# What does a Halorhabdus NAD-binding protein ask of a nanobody?

What is the target? It is an NAD-binding protein from Halorhabdus, a salt-loving archaeon, and the chain used here may be only one domain of it.

Target sequence: MTETAAEPSEVIVVGTTSDVRVLAEELAESRPVAFVTDRRKQHRLADRAGLSTHVTSLDAGLGDEKLSGDVAIVATDRDSTNLLIAQHFRVGHDVDTVIVRVNDAAREGAFEGIATETITPVDLYDRTVQETLEIR

What binds it? The binder is a nanobody, a single antibody domain that makes contact mainly through three loops, CDR1 to CDR3.

Starting nanobody: QVQLVESGGGLVQAGGSLRLSCAASGFTGPIYVTAWYRQAPGKEREWVAAIFLFYGITKYADSVKGRFTISRDNAKNTVYLQMNSLKPEDTAVYYCYVLSDDGYWGQGTQVTVSA

Co-folded model of the target and the binder:
Amino acid sequence: MTETAAEPSEVIVVGTTSDVRVLAEELAESRPVAFVTDRRKQHRLADRAGLSTHVTSLDAGLGDEKLSGDVAIVATDRDSTNLLIAQHFRVGHDVDTVIVRVNDAAREGAFEGIATETITPVDLYDRTVQETLEIR
Amino acid sequence: QVQLVESGGGLVQAGGSLRLSCAASGFTGPIYVTAWYRQAPGKEREWVAAIFLFYGITKYADSVKGRFTISRDNAKNTVYLQMNSLKPEDTAVYYCYVLSDDGYWGQGTQVTVSA
């Protein structure tokens, strides 16, 4: 007898670093969040914080994980991995909104058509600097 | 060492067809996506189509859906853009973009569609 469950979440967060785990924990204060990682330490810390969390390989997308949600945030520290996971959400999970971190801004074009939105560190830095200069 | 060479551009009458090619060479790792962009004079570069090579997913801008088809010849490491029912507004320089170990752009090929 097997049990197959689509775990209900509003937001799925895929990440490999502490900042993304903390983001997922903060989002979970107001909405259902699942955190997905291949890093056992990040999984353990998320679990202790009460966050619904999954540890799985990210090398071939999400493997056998059955996840559902309205929004996916794909934010590992590797752009090729993020592209793979974004595709997985479009094919296997039919997630309407896929937000992808693009670690190297020169690679942003790779995500057009598959990502709903992209986030680059350069754009965030530029916005902050411009806002700071403008108040002078 | 890495080279992306677009070809197949030219002059065609509205309603006609062209097939663009993007031949990739010199890559040391896998290619994850090939995309086509285009830029008309005085306009920003816009995305046209992409093929995502792990799952073979193809995606198109709304303005070209049903008219353009992106495909890949795995044996030749070449991606094609078949452009049918061409309109004057399709006139642009078409650029190939490839993601592998980094992102790479081709030099562009001119497509001109006369009324």

Both chains are numbered sequentially from their first residue, not by an antibody scheme. Every structure and every outcome below is a computer model's prediction of binding; none is a laboratory measurement.

Where does the binder sit? In the model it covers a patch built mostly from target helices. L83, L84, V91 and A110 offer greasy surface, Q87 and H88 add polar groups, and R107 carries positive charge. Loop residues D104, E112, G113 and I114 line the edge. From the binder, CDR2 lies over the Q87 and I114 region, while CDR3 reaches R107 and A110.

Each round below tests one or more substitutions on the working design, meaning the best design so far.

## 1. F54Q and I57Q

I'm deciding whether to order the variant carrying F54Q and I57Q, both in CDR2. The binder's F54 packs against target L84, and its I57 against Q87, V91 and I114. Does it bind better or worse than the working design?

Much worse, by prediction, so the starting nanobody remains the working design. The model gives no trustworthy placement for either glutamine. A likely reason is that both swaps put a polar side chain where a greasy one was packed, though the pair cannot be separated.

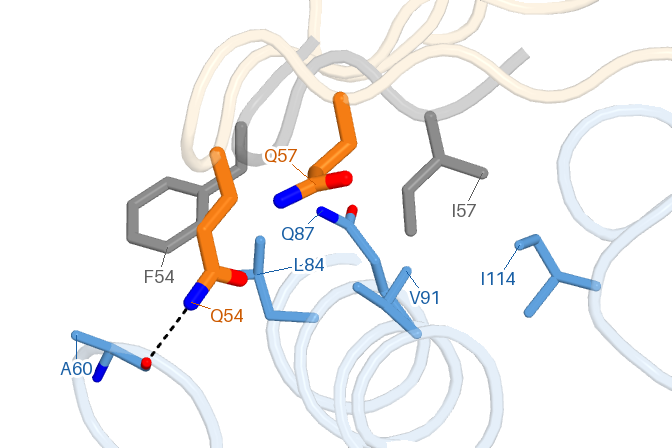
Close-up of I57Q and F54Q with target residues A60, L84, Q87, V91 and I114; the old side chains are gray, the new ones orange and the target's residues blue. Here and below, any dashes link polar atoms that lie close in one sampled model; only those that persist from model to model count as bonds in the text.

## 2. L99E and D102N

Gain, loss or no change from L99E plus D102N in CDR3? The binder's L99 packs on target R107 and A110. Its D102 forms a salt bridge with R107, but also sits near D104, which is negative too.

A loss is predicted, and the working design stays as it is. The new contacts cannot be read with confidence. D102N removes the charge needed for the salt bridge, and L99E puts a charge in a packed spot; either could contribute, and this round doesn't say which matters more.

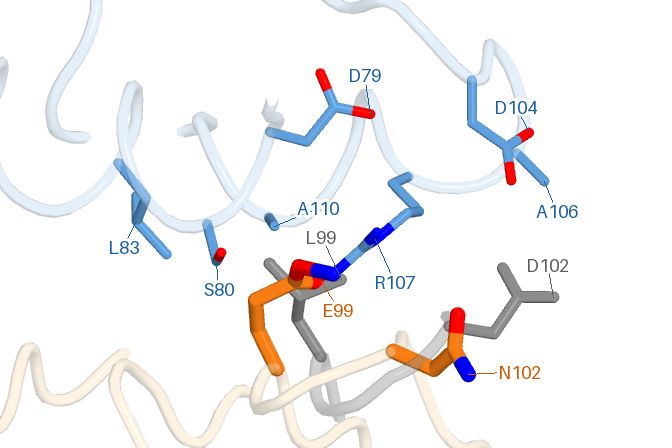
Close-up of L99E and D102N with target residues D79, S80, L83, D104, A106, R107 and A110.

## 3. Y32Q

Tell me plainly whether Y32Q helps or harms predicted binding. Y32 is in the binder's CDR1 and rests on target S80.

It helps, according to the model, and Y32Q joins the working design. The glutamine now packs against L83 instead of S80. That trade of one contact for another doesn't explain the gain; it shows only that an aromatic ring isn't required here.

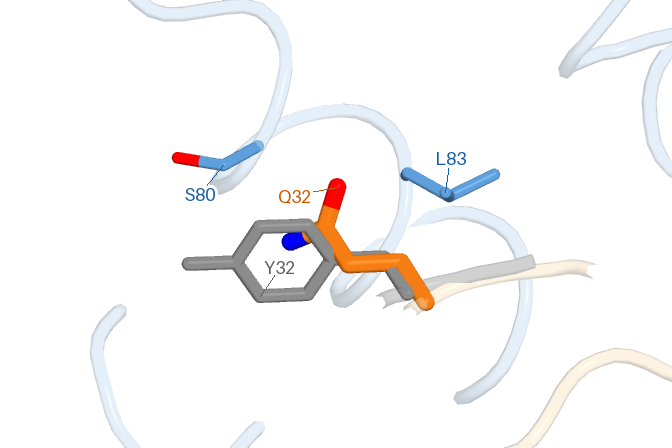
Close-up of Y32Q with target residues S80 and L83.

## 4. Y55S, K59N and Y97E

Would Y55S, K59N and Y97E together be a gain or a loss for binding to the target? In CDR2, the binder's Y55 packs on Q87, H88 and V91, hydrogen-bonds to H88, and makes a backbone hydrogen bond to Q87. K59 packs on G113 but sits near R90, a like charge. In CDR3, Y97 packs on G109 and A110.

A large loss is expected, and none of the three is kept. No reliable pose emerges for the new residues. Serine is far smaller than tyrosine, and Y97E swaps an aromatic ring for a charge, so lost packing is a reasonable suspicion, but the three effects remain tangled.

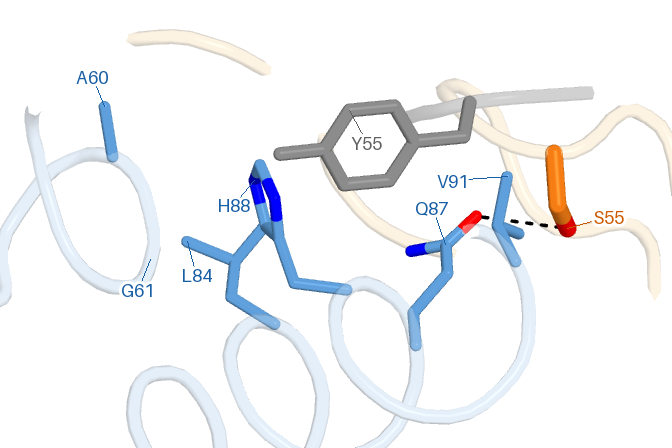
Close-up of Y55S with target residues A60, G61, L84, Q87, H88 and V91.

## 5. Q32Y and F52G

Does Q32Y with F52G confer improved recognition of the target? The first restores the original CDR1 tyrosine in place of the glutamine on L83. The second removes the side chain of CDR2's F52, which packs on target L83, Q87, G113 and I114.

No; predicted recognition worsens greatly, and the working design is unchanged. The modelled contacts are too uncertain to interpret. Glycine has no side chain to replace the phenylalanine's packing, which may be the main problem, but this round alone can't prove it.

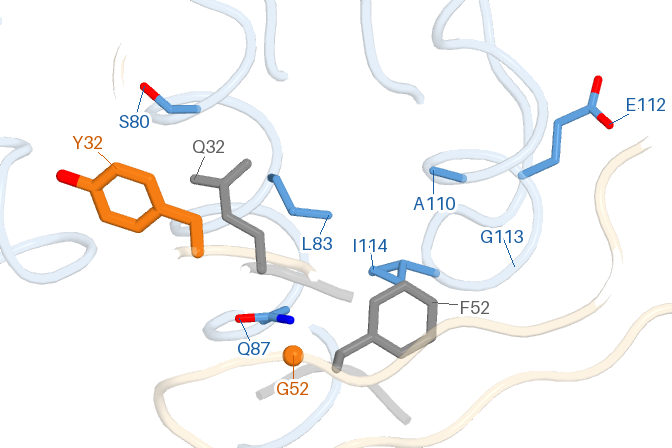
Close-up of F52G and Q32Y with target residues S80, L83, Q87, A110, E112, G113 and I114.

## 6. F54Y, Y97F and L99Y

Would swapping the working design for the variant with F54Y, Y97F and L99Y improve our hit? The binder's F54 packs on L84 and makes a backbone hydrogen bond to Q87. Y97 packs on G109 and A110, and L99 on R107 and A110.

Yes, an improvement is predicted, and all three substitutions are carried forward. Y54 and F97 keep the contacts of the residues they replace, while Y99 adds L83 to its packing. The D102 salt bridge with R107 is present in this model, and K59 no longer sits close to R90. The larger, aromatic Y99 may help by covering more surface, but the credit belongs to the trio.

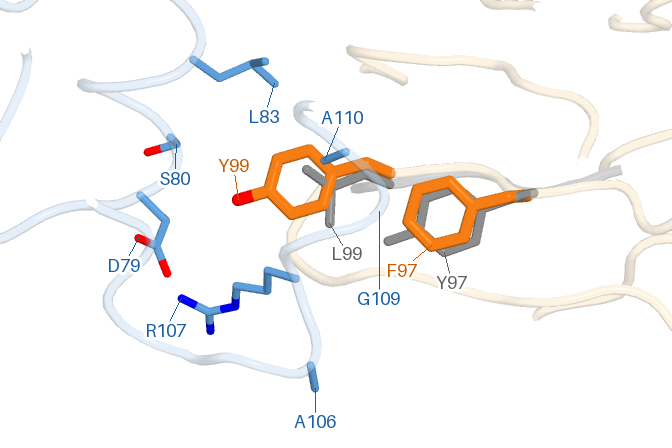
Close-up of L99Y and Y97F with target residues D79, S80, L83, A106, R107, G109 and A110.

## 7. F52G

I'm deciding whether to order the F52G variant, this time with no other change. F52 still packs on target L83, Q87, G113 and I114. Better or worse than the working design?

Far worse, the model predicts, so F52 stays. The glycine variant has no dependable pose of its own. With nothing else altered, the loss belongs to this position, and the likely cause is the missing aromatic side chain.

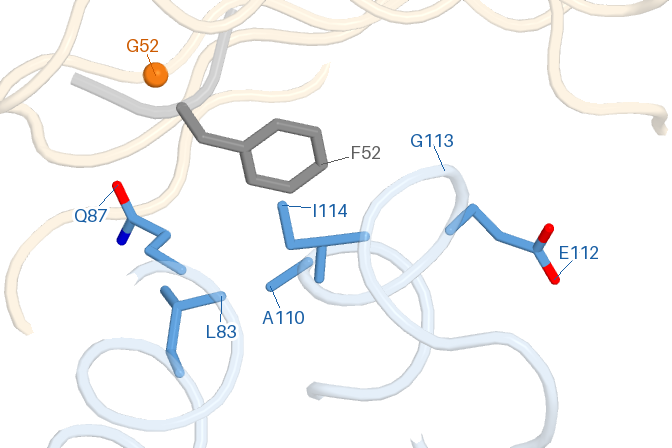
Close-up of F52G, laid onto the earlier design's pose, with target residues L83, Q87, A110, E112, G113 and I114.

## 8. F52V

Gain, loss or no change from F52V? The same phenylalanine and the same four target contacts are at stake, but valine keeps some greasy bulk.

Again a large predicted loss, and the working design holds. The model doesn't settle on a pose for valine. Being greasy is apparently not enough; valine is smaller and lacks the ring, so it probably fills the site poorly.

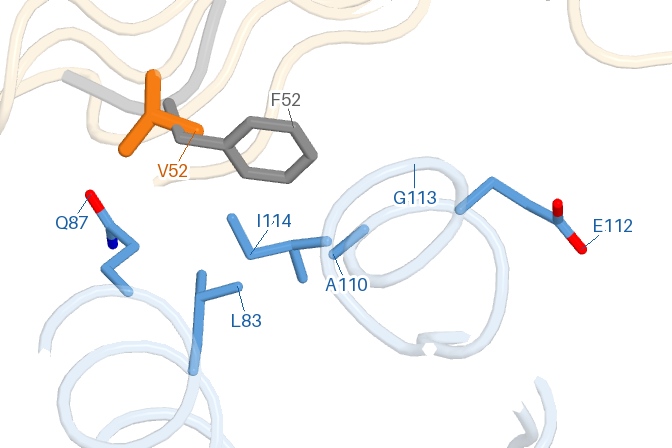
Close-up of F52V, laid onto the earlier design's pose, with target residues L83, Q87, A110, E112, G113 and I114.

## 9. Y55F

Tell me plainly whether Y55F helps or harms predicted binding. The binder's Y55 packs on Q87, H88 and V91, with a hydrogen bond to H88 and a backbone hydrogen bond to Q87.

Neither, really: the two are predicted to bind about equally, and Y55 is retained. F55 keeps all the packing, but both hydrogen bonds disappear from the model. The tyrosine's hydroxyl therefore seems to add little here, perhaps because the packing matters more.

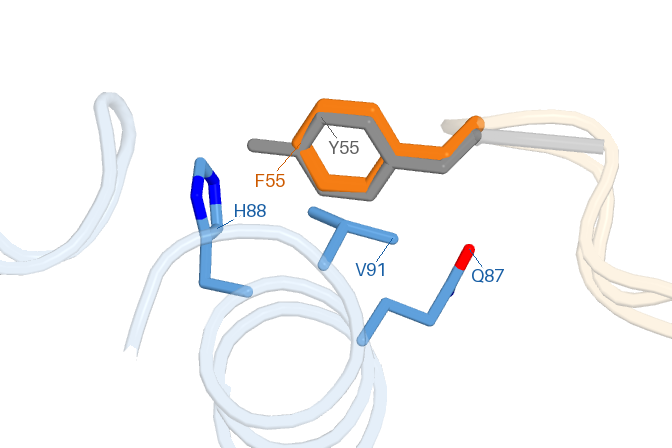
Close-up of Y55F with target residues Q87, H88 and V91.

## 10. L53K

Would L53K be a gain or a loss for binding to the target? L53 is a CDR2 residue at the margin, with only a glancing contact to Q87.

A loss is predicted, and L53 stays. The lysine touches Q87 just as lightly, so the differences lie elsewhere: Y54 gains packing on Q87, while V33 loses L83, F52 loses G113, and Y55 loses its backbone hydrogen bond to Q87. Those losses fit the result, but why this lysine would cause them isn't clear.

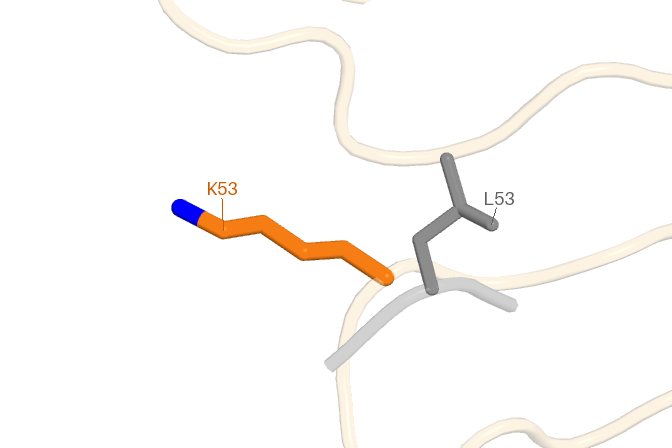
Close-up of L53K, where no target residue is close enough to be drawn.

## 11. F52M, Y54R and Y99E

Does the combination of F52M, Y54R and Y99E confer improved recognition of the target? F52 packs on L83, Q87, G113 and I114. Y54 packs on L84 and makes a backbone hydrogen bond to Q87. Y99 packs on L83, R107 and A110.

No, recognition is predicted to worsen greatly, and the working design is untouched. Where the new side chains go is uncertain. All three replace an aromatic residue with a non-aromatic one, two of them charged, so weaker packing is a fair inference, without singling one out.

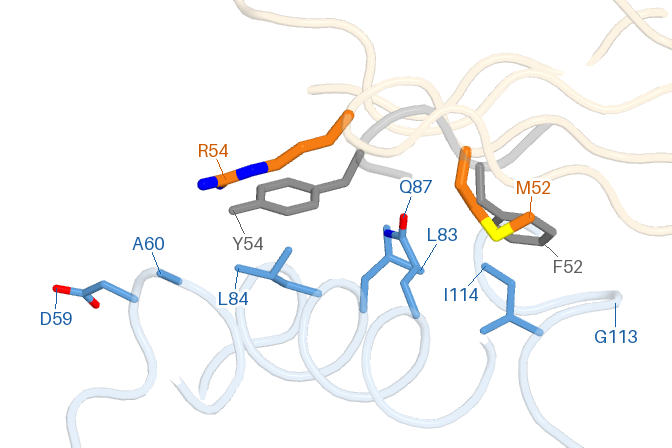
Close-up of F52M and Y54R with target residues D59, A60, L83, L84, Q87, G113 and I114.

## 12. V33A and Y55L

Would swapping the working design for the V33A and Y55L variant improve our hit? V33, in CDR1, packs on L83. Y55 packs on Q87, H88 and V91, hydrogen-bonds to H88, and makes a backbone hydrogen bond to Q87.

Yes, the model predicts an improvement, and both substitutions are adopted. A33 makes only slight contact with L83 and A110. L55 keeps the backbone hydrogen bond and the packing on Q87 and H88, but gives up V91. Elsewhere, Q32 now packs on S80, Y99 hydrogen-bonds to the backbone of S80, and D101 gains a backbone hydrogen bond to R107. These new contacts may outweigh the lost ones, though the pair's effects can't be divided.

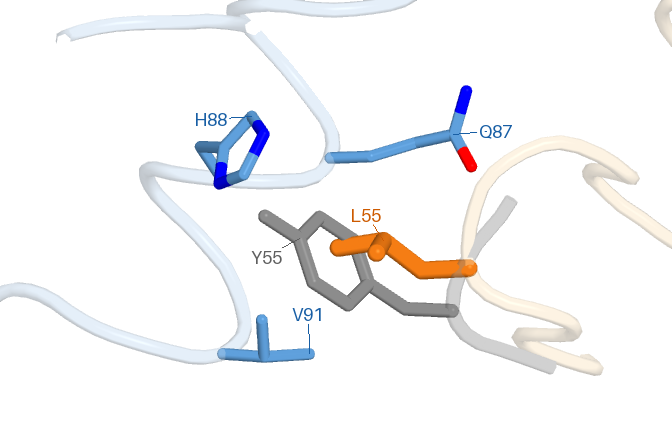
Close-up of Y55L with target residues Q87, H88 and V91.

## 13. F52W, L55D and D101S

I'm deciding whether to order the variant with F52W, L55D and D101S. F52 packs on L83, Q87, G113 and I114; L55 packs on Q87 and H88 and makes a backbone hydrogen bond to Q87; D101 makes one to R107. Better or worse?

Far worse, by prediction, and nothing is carried forward. The model offers no firm contacts for the new residues. Tryptophan is bulkier than phenylalanine and L55D trades a greasy side chain for a charged one; either might disturb the fit, but the round can't apportion blame.

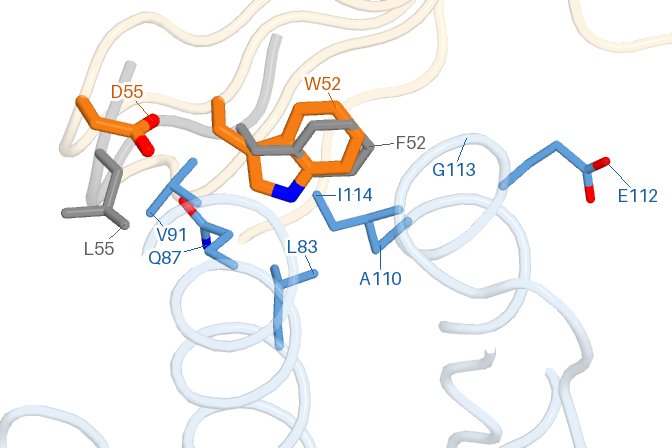
Close-up of F52W and L55D, laid onto the earlier design's pose, with target residues L83, Q87, V91, A110, E112, G113 and I114.

## 14. Y54N and Y99E

Gain, loss or no change from Y54N with Y99E? Y54 packs on L84 and H88 and makes a backbone hydrogen bond to Q87. Y99 packs on L83, R107 and A110, and hydrogen-bonds to the backbone of S80.

A large loss is predicted, leaving the working design in place. Neither new residue can be positioned with confidence. Both tyrosines give way to smaller, non-aromatic side chains, so lost packing is the likely theme, shared between them in unknown proportion.

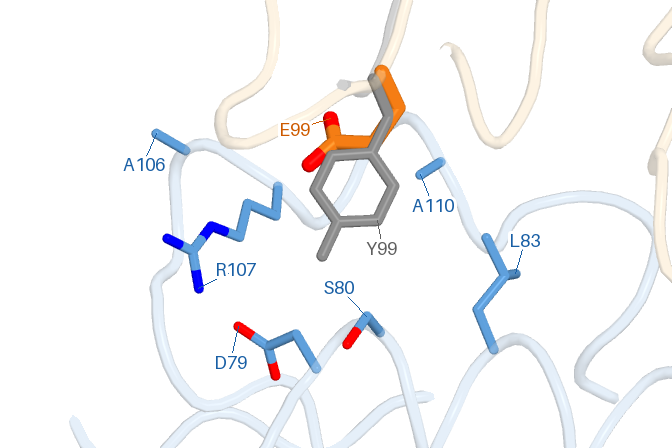
Close-up of Y99E, laid onto the earlier design's pose, with target residues D79, S80, L83, A106, R107 and A110.

## 15. L55F and K59D

Tell me plainly whether L55F with K59D helps or harms predicted binding. L55 packs on Q87 and H88 and makes a backbone hydrogen bond to Q87, while K59 packs on G113.

It harms it, and by a wide margin in the model, so L55 and K59 stay. The variant's contacts are unresolved. Phenylalanine was tolerated at 55 in an earlier background, which casts some suspicion on the charge reversal at 59, but the surroundings have since changed and the question stays open.

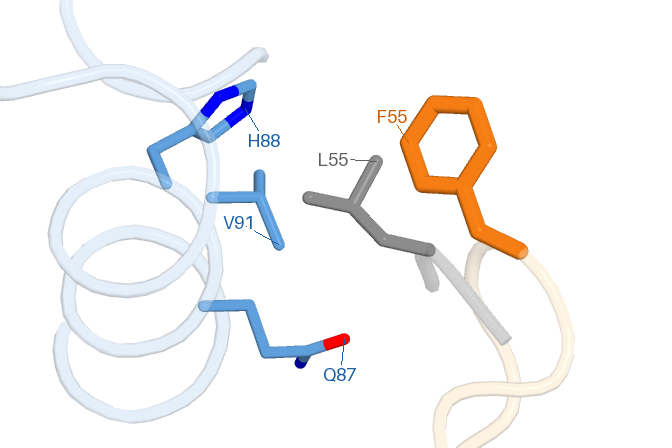
Close-up of L55F, laid onto the earlier design's pose, with target residues Q87, H88 and V91.

## 16. Y99D

Would Y99D, made alone, be a gain or a loss for binding to the target? Y99 packs on L83, R107 and A110, and its side chain hydrogen-bonds to the backbone of S80.

A loss, and a large one, is predicted; Y99 stays. The model finds no convincing pose for the aspartate. One might hope that a negative charge would suit R107, but any such attraction evidently doesn't make up for what the large aromatic side chain provides.

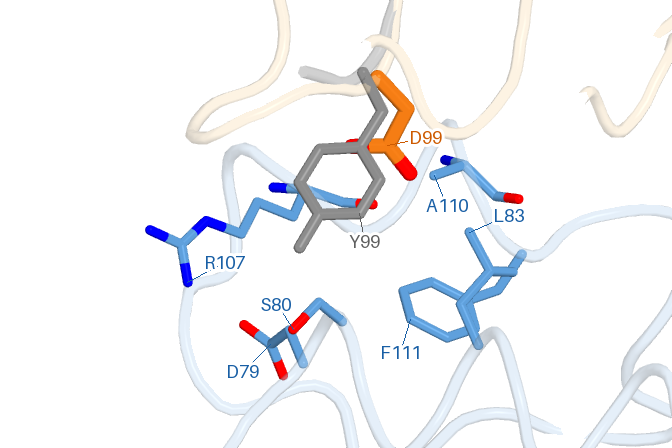
Close-up of Y99D, laid onto the earlier design's pose, with target residues D79, S80, L83, R107, A110 and F111.

## 17. F52M, L55I and D102E

Does F52M with L55I and D102E confer improved recognition of the target? F52 packs on L83, Q87, G113 and I114. L55 packs on Q87 and H88 and makes a backbone hydrogen bond to Q87. D102 has its salt bridge with R107 and its uneasy neighbor D104.

No, predicted recognition falls sharply, and the working design stands. No clear picture of the new contacts emerges. L55I and D102E are mild changes that preserve greasiness and charge, so losing the ring at 52 is the readiest suspect, though not an isolated one.

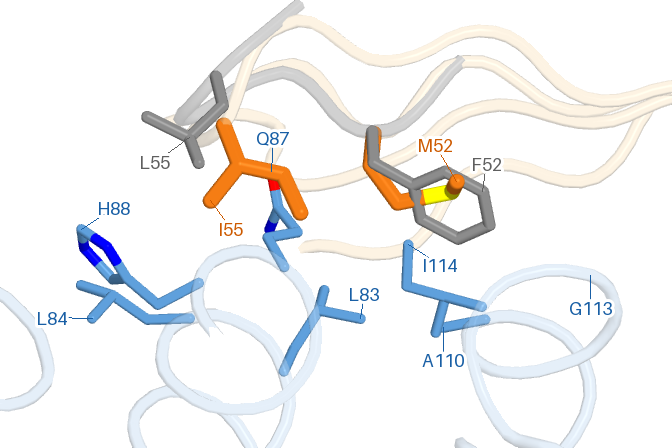
Close-up of F52M and L55I, laid onto the earlier design's pose, with target residues L83, L84, Q87, H88, A110, G113 and I114.

## Which design comes out best?

It is the working design from round 12, which carries Y32Q, V33A, F54Y, Y55L, Y97F and L99Y. It is predicted to bind far better than the starting nanobody, with moderate confidence in the modelled interface.

Final nanobody: QVQLVESGGGLVQAGGSLRLSCAASGFTGPIQATAWYRQAPGKEREWVAAIFLYLGITKYADSVKGRFTISRDNAKNTVYLQMNSLKPEDTAVYYCFVYSDDGYWGQGTQVTVSA

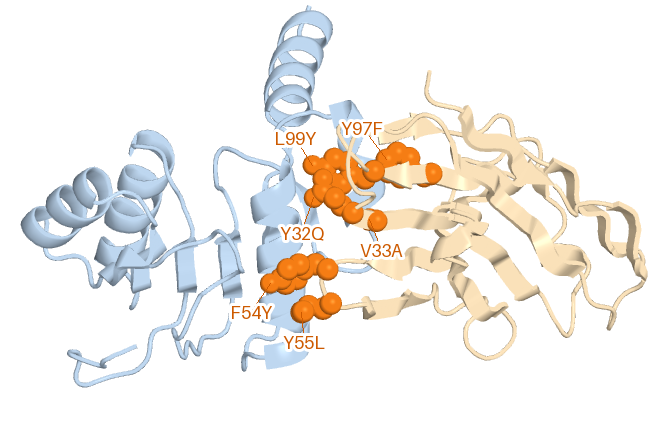
The whole final complex, with the target pale blue, the binder pale orange, and the side chains that differ from the start shown as orange spheres.

## What does this target want from a binder?

Which position matters most clearly? The predictions favor phenylalanine at 52, set against L83, Q87, G113 and I114. Glycine and valine each fail there alone, and methionine and tryptophan appear only in failed combinations.

What suits the rest of CDR2? An aromatic residue at 54 looks favorable, since glutamine, arginine and asparagine all occur in losing groups. Position 55 is more flexible: tyrosine and phenylalanine are predicted equal in one background, and leucine belongs to an improved pair. Serine and aspartate there come only with losses. I57 and K59 are best kept, although their replacements were never tested alone.

And CDR3? Tyrosine at 99 is favored, touching L83, R107 and A110. Acids there are best avoided: aspartate fails alone, and glutamate fails in every combination tried. An aromatic residue at 97 fits the contacts with G109 and A110. Keeping D101 and D102 near R107 is prudent, but their own contributions remain unproven.

What about CDR1? Glutamine at 32 is predicted to beat tyrosine, for reasons the contacts leave open, and alanine at 33 is acceptable alongside L55. The overall lesson is to cover the greasy helical patch with well-fitted, mostly aromatic side chains, and to be wary of placing charge in the middle of it, even beside an oppositely charged R107.